Q: The target is a GNAT family acetyltransferase from Gammaproteobacteria: MSQIPSVTIKPINWKETLPLRHKVLWPDKPVGFCLVDGDESAWHLGAYLDETMVGVASVFALGEQARLRKFAVDPEHQNKGIGSQMLTFIINALRQQGTVSTFWCDARESASAVYQRVGMKKYGERFFKGDIPYFKMSMSIK

The starting binder is a nanobody: QVQLVESGGGLVQAGGSLRLSCAASGSDLRLFLMGWYRQAPGKQRELVAAIYLFGTIKYADSVKGRFTLSRDNAKNTVYLQMNSLKPEDTAVYYCNVYYYEDYWGQGTQVTVSS

Predicted structure:
């Protein structure tokens, strides 16, 4: 078994999300393309190895639902459990707060496994963003 | 690990004011789940005021309009301004932060005399 590195997960401001959003999600677009409506009032997280940010995630409140957006792990650190550690941190914090009943996201079909490992399930039908297949994924927060 | 430093408790006459402070240290964190709980003798610890994940502040009904929670993010510090104090507010006040797990301060006594 490979050893899973332990990351430190910290709240960050929305501007600090932009380098990894750009590098991982839209490297060929201007940085401004990486902005998300509502960023200023959302909860943003960075995952760190030795002061280097290697992952980013953003969580948006919509009533009693929390939506994960722009979840990205640096390609050089993928498949090392960092995504699962970030999702687990988010889920535990949402449970602690106790005001959210549902945690959900639009997940690329090819990336479903990381969400399934933390207990999220596909729902609804497959859909496409451009040519890329997606499912909605959710879990109850109780 | 997170360490909490509380200050500002004491003895005050009814109608008076106190300001509690709680600084979280141990790392450079911008924490959202920070707040104050209180426990009177023989009673369960209860929420007084807290800042939630998305920046919303929740107050117990018994303190709304009298207590104000504020935060200095640069210092990882929350403040509880307690105005129009009543003898019923007498309790040990505990600072709480959630970061992977709950951290609690040692508590500061607030005593409101009639």
């Amino acid at each position: 078994m490979s050893q899973i590195p332990s990351v430190t997960i910290k709240p960050i401001n929305w501007k600090e999300t932009l380098p990894l959003r750009h590098k991982v999600l839209w490297p060929d677009k201007p940085v401004g393309f990486c902005l998300v409506d509502g960023d200023e009032s959302a909860w943003h997280l960075g995952a760190y190895l030795d002061e280097t940010m290697v992952g980013v995630a953003s969580v948006f409140a919509l009533g009693e639902q929390a939506r994960l957006r722009k979840f990205a792990v640096d390609p050089e650190h993928q498949n090392k459990g960092i995504g699962s550690q970030m999702l687990t941190f988010i889920i535990n914090a949402l449970r602690q707060q106790g005001t959210v009943s549902t945690f959900w996201c639009d997940a690329r079909e090819s990336a479903s496994a990381v969400y399934q490992r933390v207990g999220m399930k596909k729902y609804g039908e497959r859909f496409f963003k451009g040519d890329i297949p997606y499912f909605k994924m959710s879990m109850s927060i109780k | 690990q997170v360490q909490l430093v509380e200050s500002g408790g004491g003895l005050v006459q009814a109608g008076g004011s106190l300001r509690l402070s709680c600084a979280a240290s141990g790392s450079d964190l911008r924490l959202f789940l920070m707040g104050w709980y209180r426990q009177a003798p023989g009673k369960q610890r209860e929420l007084v005021a807290a800042i939630y994940l998305f920046g919303t502040i929740k107050y117990a009904d018994s303190v709304k309009g009298r207590f104000t929670l504020s935060r200095d993010n640069a210092k990882n510090t929350v403040y509880l301004q307690m105005n129009s104090l009543k003898p019923e507010d007498t309790a040990v006040y505990y600072c709480n932060v959630y970061y992977y797990e709950d951290y609690w301060g040692q508590g500061t006594q607030v005593t409101v005399s009639s």

What is the site like?

A: It spans target strand residues, including I9, W43 and V59 to A61, a helix bearing F89, A93, L94, Q96 and Q97, and nearby loops. All structures and binding effects here are computed and would need confirming by experiment. Numbering is sequential along each chain.

Q: What does L29E do in the binder's CDR1?

A: It is predicted to weaken binding. L29 has no stable contact, whereas E29 forms a salt bridge with target K10. That pairing may not repay the cost of taking water away from two charges.

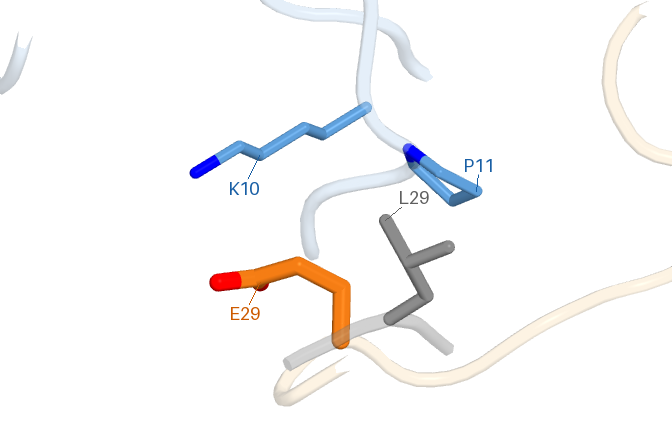
L29E is shown with the old side chain in gray, the new one in orange, and target K10 and P11 in blue. Here and below, any dashes link polar atoms that lie close in one sampled model; a bond that most other predictions lack is treated as absent in the text.

Q: What about L33F/F54M, spanning CDR1 and CDR2?

A: The calculation disfavors it. L33 rests against target Q96 and Q97, and F33 loses both. F54 lies on a hydrophobic patch of target W43, V59, F60, A61 and L94, of which methionine reaches only W43 and A61. Either loss could be responsible.

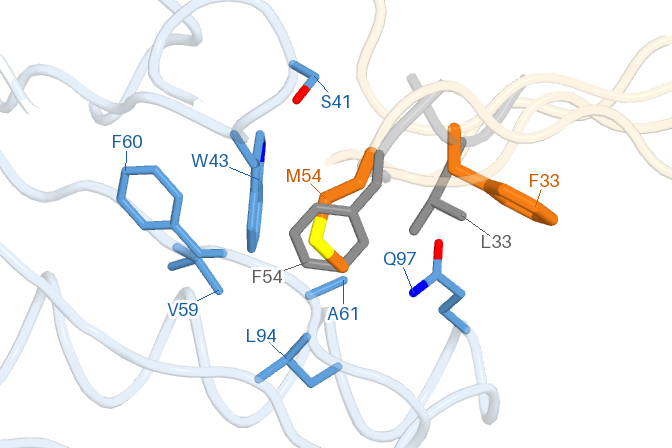
L33F/F54M is shown with target residues including W43, A61 and Q97.

Q: And F54I alone?

A: It is strongly disfavored, and no reliable binding arrangement emerges. Isoleucine is hydrophobic too, but its branched shape probably cannot cover the patch as a flat ring does.

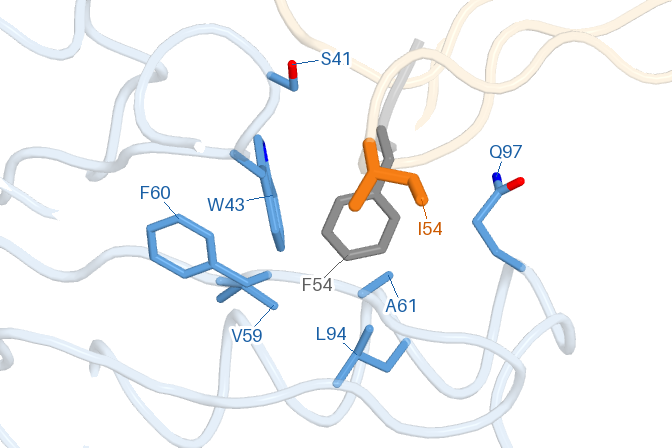
F54I is shown near target W43, V59, F60, A61 and L94.

Q: How does Y98Q/Y99V fare in CDR3?

A: Binding is predicted to weaken greatly. Y98 normally meets target A93 and Q96, while Y99 leans on target F89 and hydrogen-bonds to the I9 backbone. Both rings are removed, and valine's side chain cannot hydrogen-bond, but the resulting complex is too uncertain to interpret.

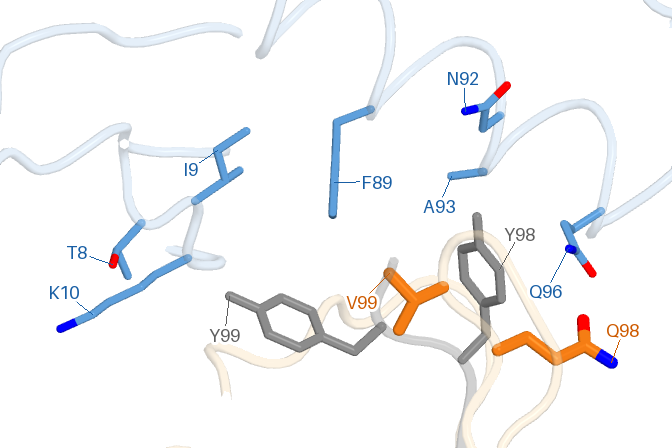
Y98Q/Y99V is shown with target I9, F89, A93 and Q96.

Q: What happens with Y52L in CDR2?

A: This change is favored by the calculation, and the design becomes the current lead. Tyrosine touches target Q97 and T99, while leucine keeps only Q97. Losing a contact does not explain the gain, though a smaller side chain may fit more comfortably here.

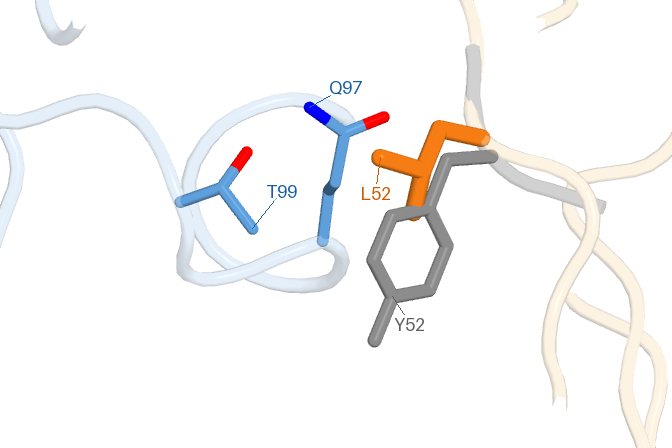
Y52L is shown beside target Q97 and T99.

Q: With L52 in place, what does neighboring L53F do?

A: It is predicted to weaken binding. L53 nestles among target W43, A93, L94 and Q97, with a backbone hydrogen bond to Q97. Phenylalanine keeps all but L94, suggesting that the ring sits less snugly. New contacts from binder L52 to target T99 and binder F54 to target Q97 do not compensate.

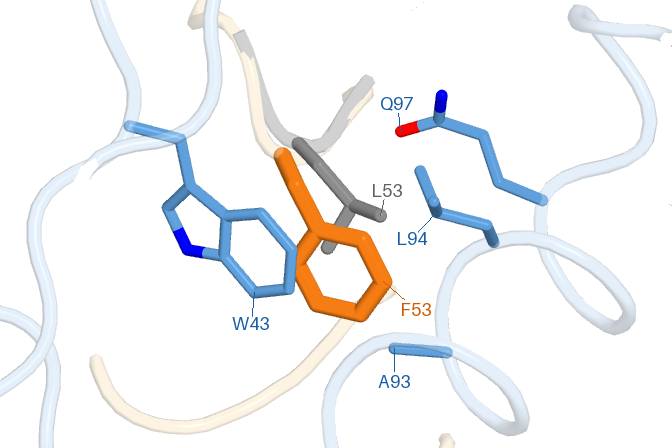
L53F is shown among target W43, A93, L94 and Q97.

Q: What about K58T/Y99D, in CDR2 and CDR3?

A: The calculation strongly disfavors the pair. K58 only grazes target T99, Y99 engages target I9 and F89, and neither replacement holds a contact. Binder R30 now meets target K10, and binder F32 meets I9 and K10. Losing the tyrosine seems the likelier cause, although the changes are not separated.

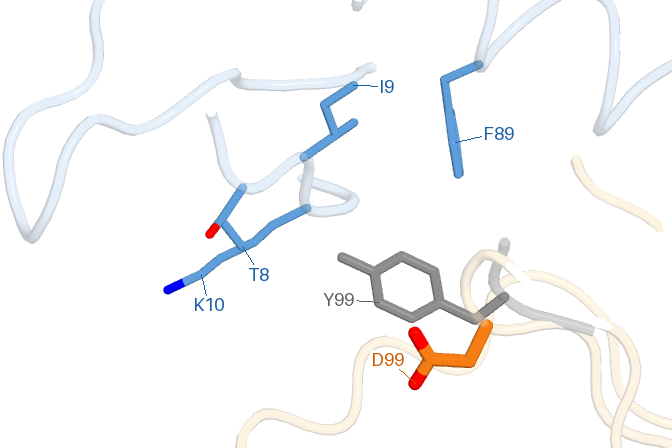
Y99D is shown with target T8, I9, K10 and F89.

Q: And L53P/Y99N, in the same loops?

A: Predicted binding is far weaker, with no dependable model of the complex. Proline restricts the backbone and may disturb L53's packing and bond to target Q97. Asparagine may be too short to replace tyrosine against target I9 and F89.

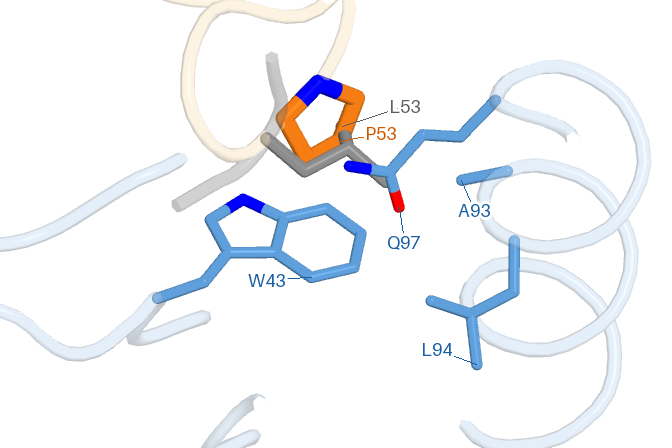
L53P is shown with target W43, A93, L94 and Q97.

Q: How does L31F/L33F do in CDR1?

A: It is disfavored. F31 reaches target P11, where L31 has no lasting contact, but F33 retains only target Q97 and gives up Q96. The loss on the helix may outweigh the added packing.

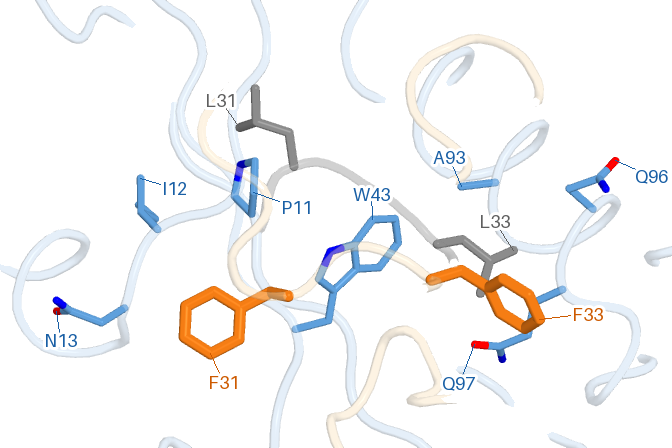
L31F/L33F is shown with target residues including P11, Q96 and Q97.

Q: What does L33I do by itself?

A: It is predicted to weaken binding. Isoleucine also keeps target Q97 and loses Q96. Since it matches leucine in size, the position of the branch probably matters for reaching both glutamines.

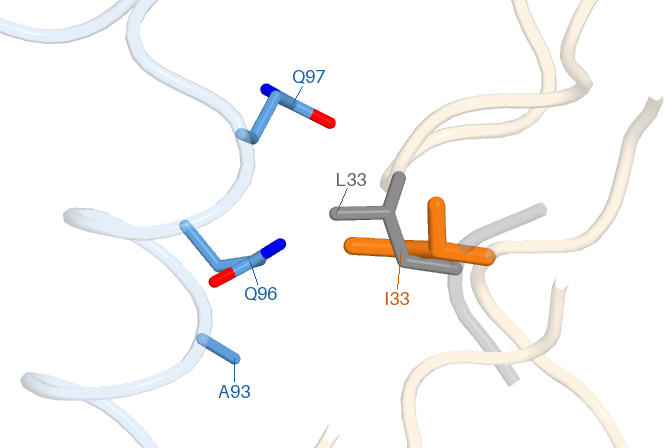
L33I is shown beside target A93, Q96 and Q97.

Q: And L31G, in the same loop?

A: This is predicted to strengthen binding, so it joins Y52L in the current lead. Where leucine has no steady partner, G31 makes a backbone hydrogen bond to target W43. Glycine allows backbone angles that other residues resist, which may let the loop approach.

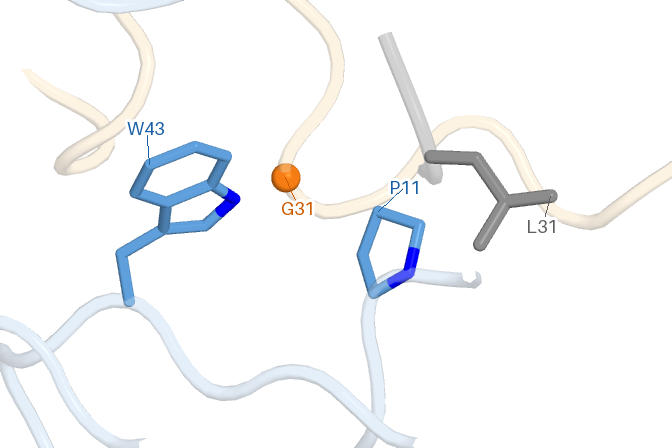
L31G is shown near target P11 and W43, with the old binder laid onto the new pose.

Q: What comes of F32Y/D102N, in CDR1 and CDR3?

A: The calculation favors it, and both changes carry forward. F32, which touches target W43 in the starting design, now lies against target P11, as does its tyrosine replacement. D102 hydrogen-bonds to target Q96, whereas N102 only brushes it. The pair adds a hydroxyl and removes a negative charge, but the contacts do not explain the gain, and neither change can be credited alone.

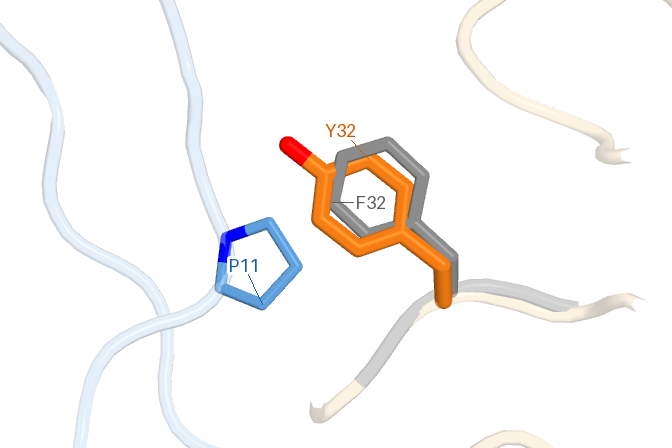
F32Y is shown beside target P11.

Q: What about Y32W/L33P in CDR1?

A: A large loss of binding is predicted. Tryptophan adds target K10 and F89 to the P11 contact, and binder Y100 gains packing against target I9, but proline loses target Q96 and Q97. The hydrogen bonds from binder G31 to target W43 and binder Y99 to target I9 also vanish, as does a contact between binder Y98 and target N92. The bulkier ring, the proline or both may shift the loops.

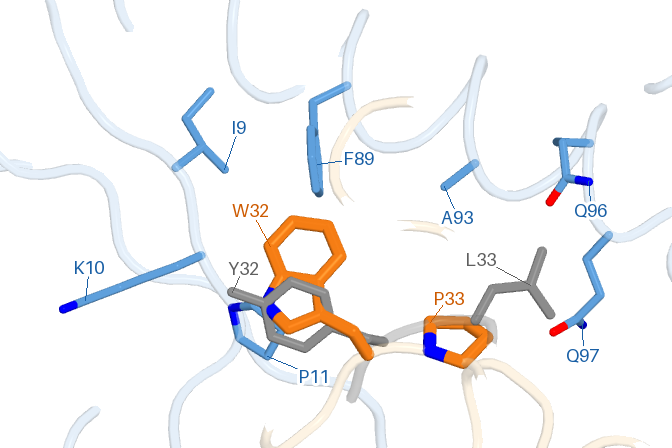
Y32W/L33P is shown with target residues including K10, P11, F89, Q96 and Q97.

Q: How does L53Y fare in CDR2?

A: It is disfavored relative to the current lead. Like phenylalanine, tyrosine keeps target W43, A93 and Q97, including the backbone bond, but misses L94. Binder Y98 also loses target N92.

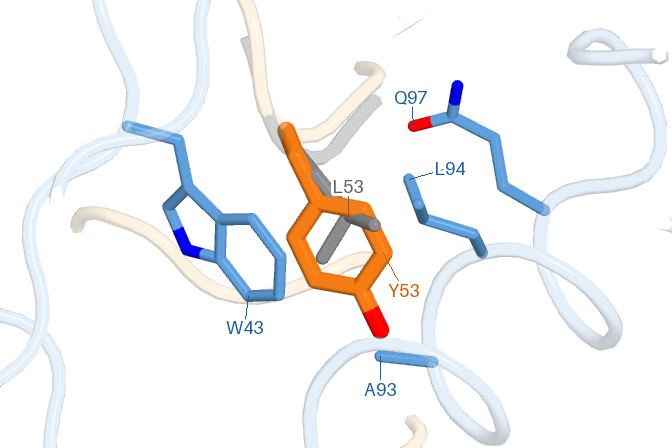
L53Y is shown among target W43, A93, L94 and Q97.

Q: And L53I?

A: Binding is again predicted to weaken. Isoleucine preserves the same contacts as the rings and likewise misses target L94. That shared loss suggests the pocket selects for leucine's shape as well as its hydrophobicity.

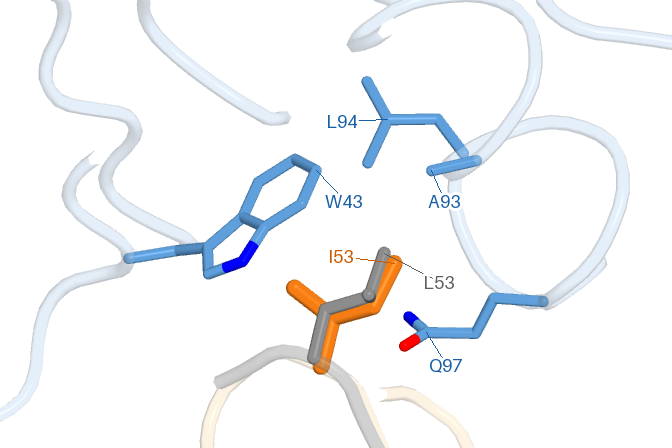
L53I is shown with target W43, A93, L94 and Q97.

Q: What does R30L do in CDR1?

A: Predicted binding is essentially unchanged, so the current lead keeps R30. Both side chains merely skim target P11, which probably explains why removing the charge matters little.

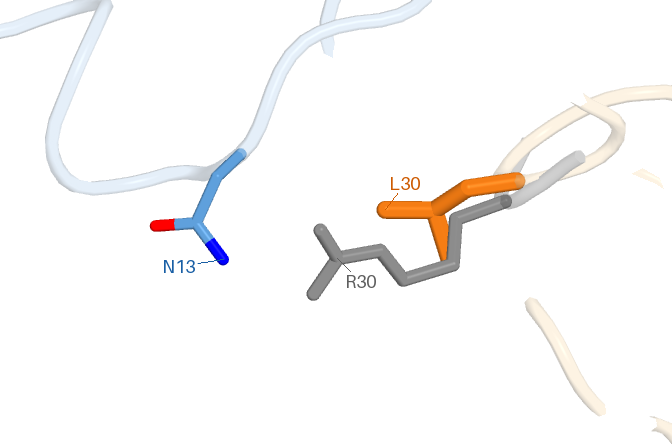
R30L is shown near target N13.

Q: And L52F in CDR2?

A: The calculation disfavors it. Phenylalanine keeps target Q97 and restores the T99 contact that tyrosine makes. Both rings fare worse than leucine, so aromatic bulk appears to suit this spot poorly.

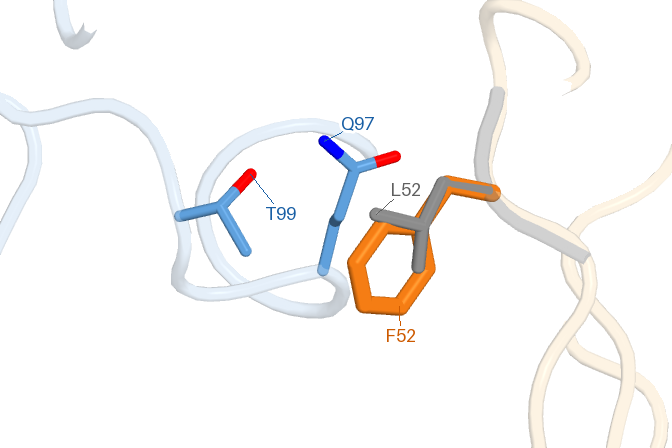
L52F is shown beside target Q97 and T99.

Q: Which design is best overall?

A: The one carrying L31G/F32Y/Y52L/D102N is strongly favored over the start and has a confidently predicted interface. Its sequence is: QVQLVESGGGLVQAGGSLRLSCAASGSDLRGYLMGWYRQAPGKQRELVAAILLFGTIKYADSVKGRFTLSRDNAKNTVYLQMNSLKPEDTAVYYCNVYYYENYWGQGTQVTVSS

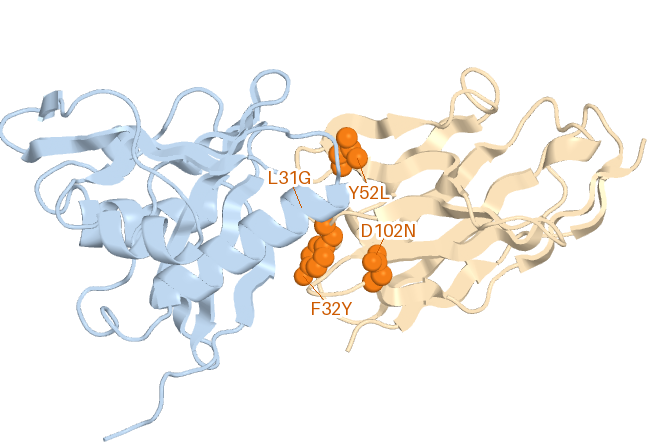
The whole final complex is shown with the target in pale blue, the binder in pale orange, and side chains that differ from the start as orange spheres.

Q: What does this target want from a binder?

A: The predictions favor a closely fitted hydrophobic center, with binder F54 on the target patch around W43 and binder L53 reaching target L94. Along the target helix, they favor leucine at binder position 33, spanning Q96 and Q97, and leucine over a ring at 52. The best design also keeps its CDR3 tyrosines: Y98 against the helix, and Y99 and Y100 against target F89 and the I9 backbone, although none is varied alone.

In the binder's CDR1, glycine at 31 is favored, apparently for its backbone bond, while Y32 is supported only together with N102. Position 30 tolerates arginine or leucine. The predictions argue against isoleucine at 33, 53 or 54, rings at 53 and glutamate at 29, and against the combinations that put proline at 33 or 53 or replace Y99. Several disfavored designs gain contacts, so fit appears to matter more here than touching more of the target.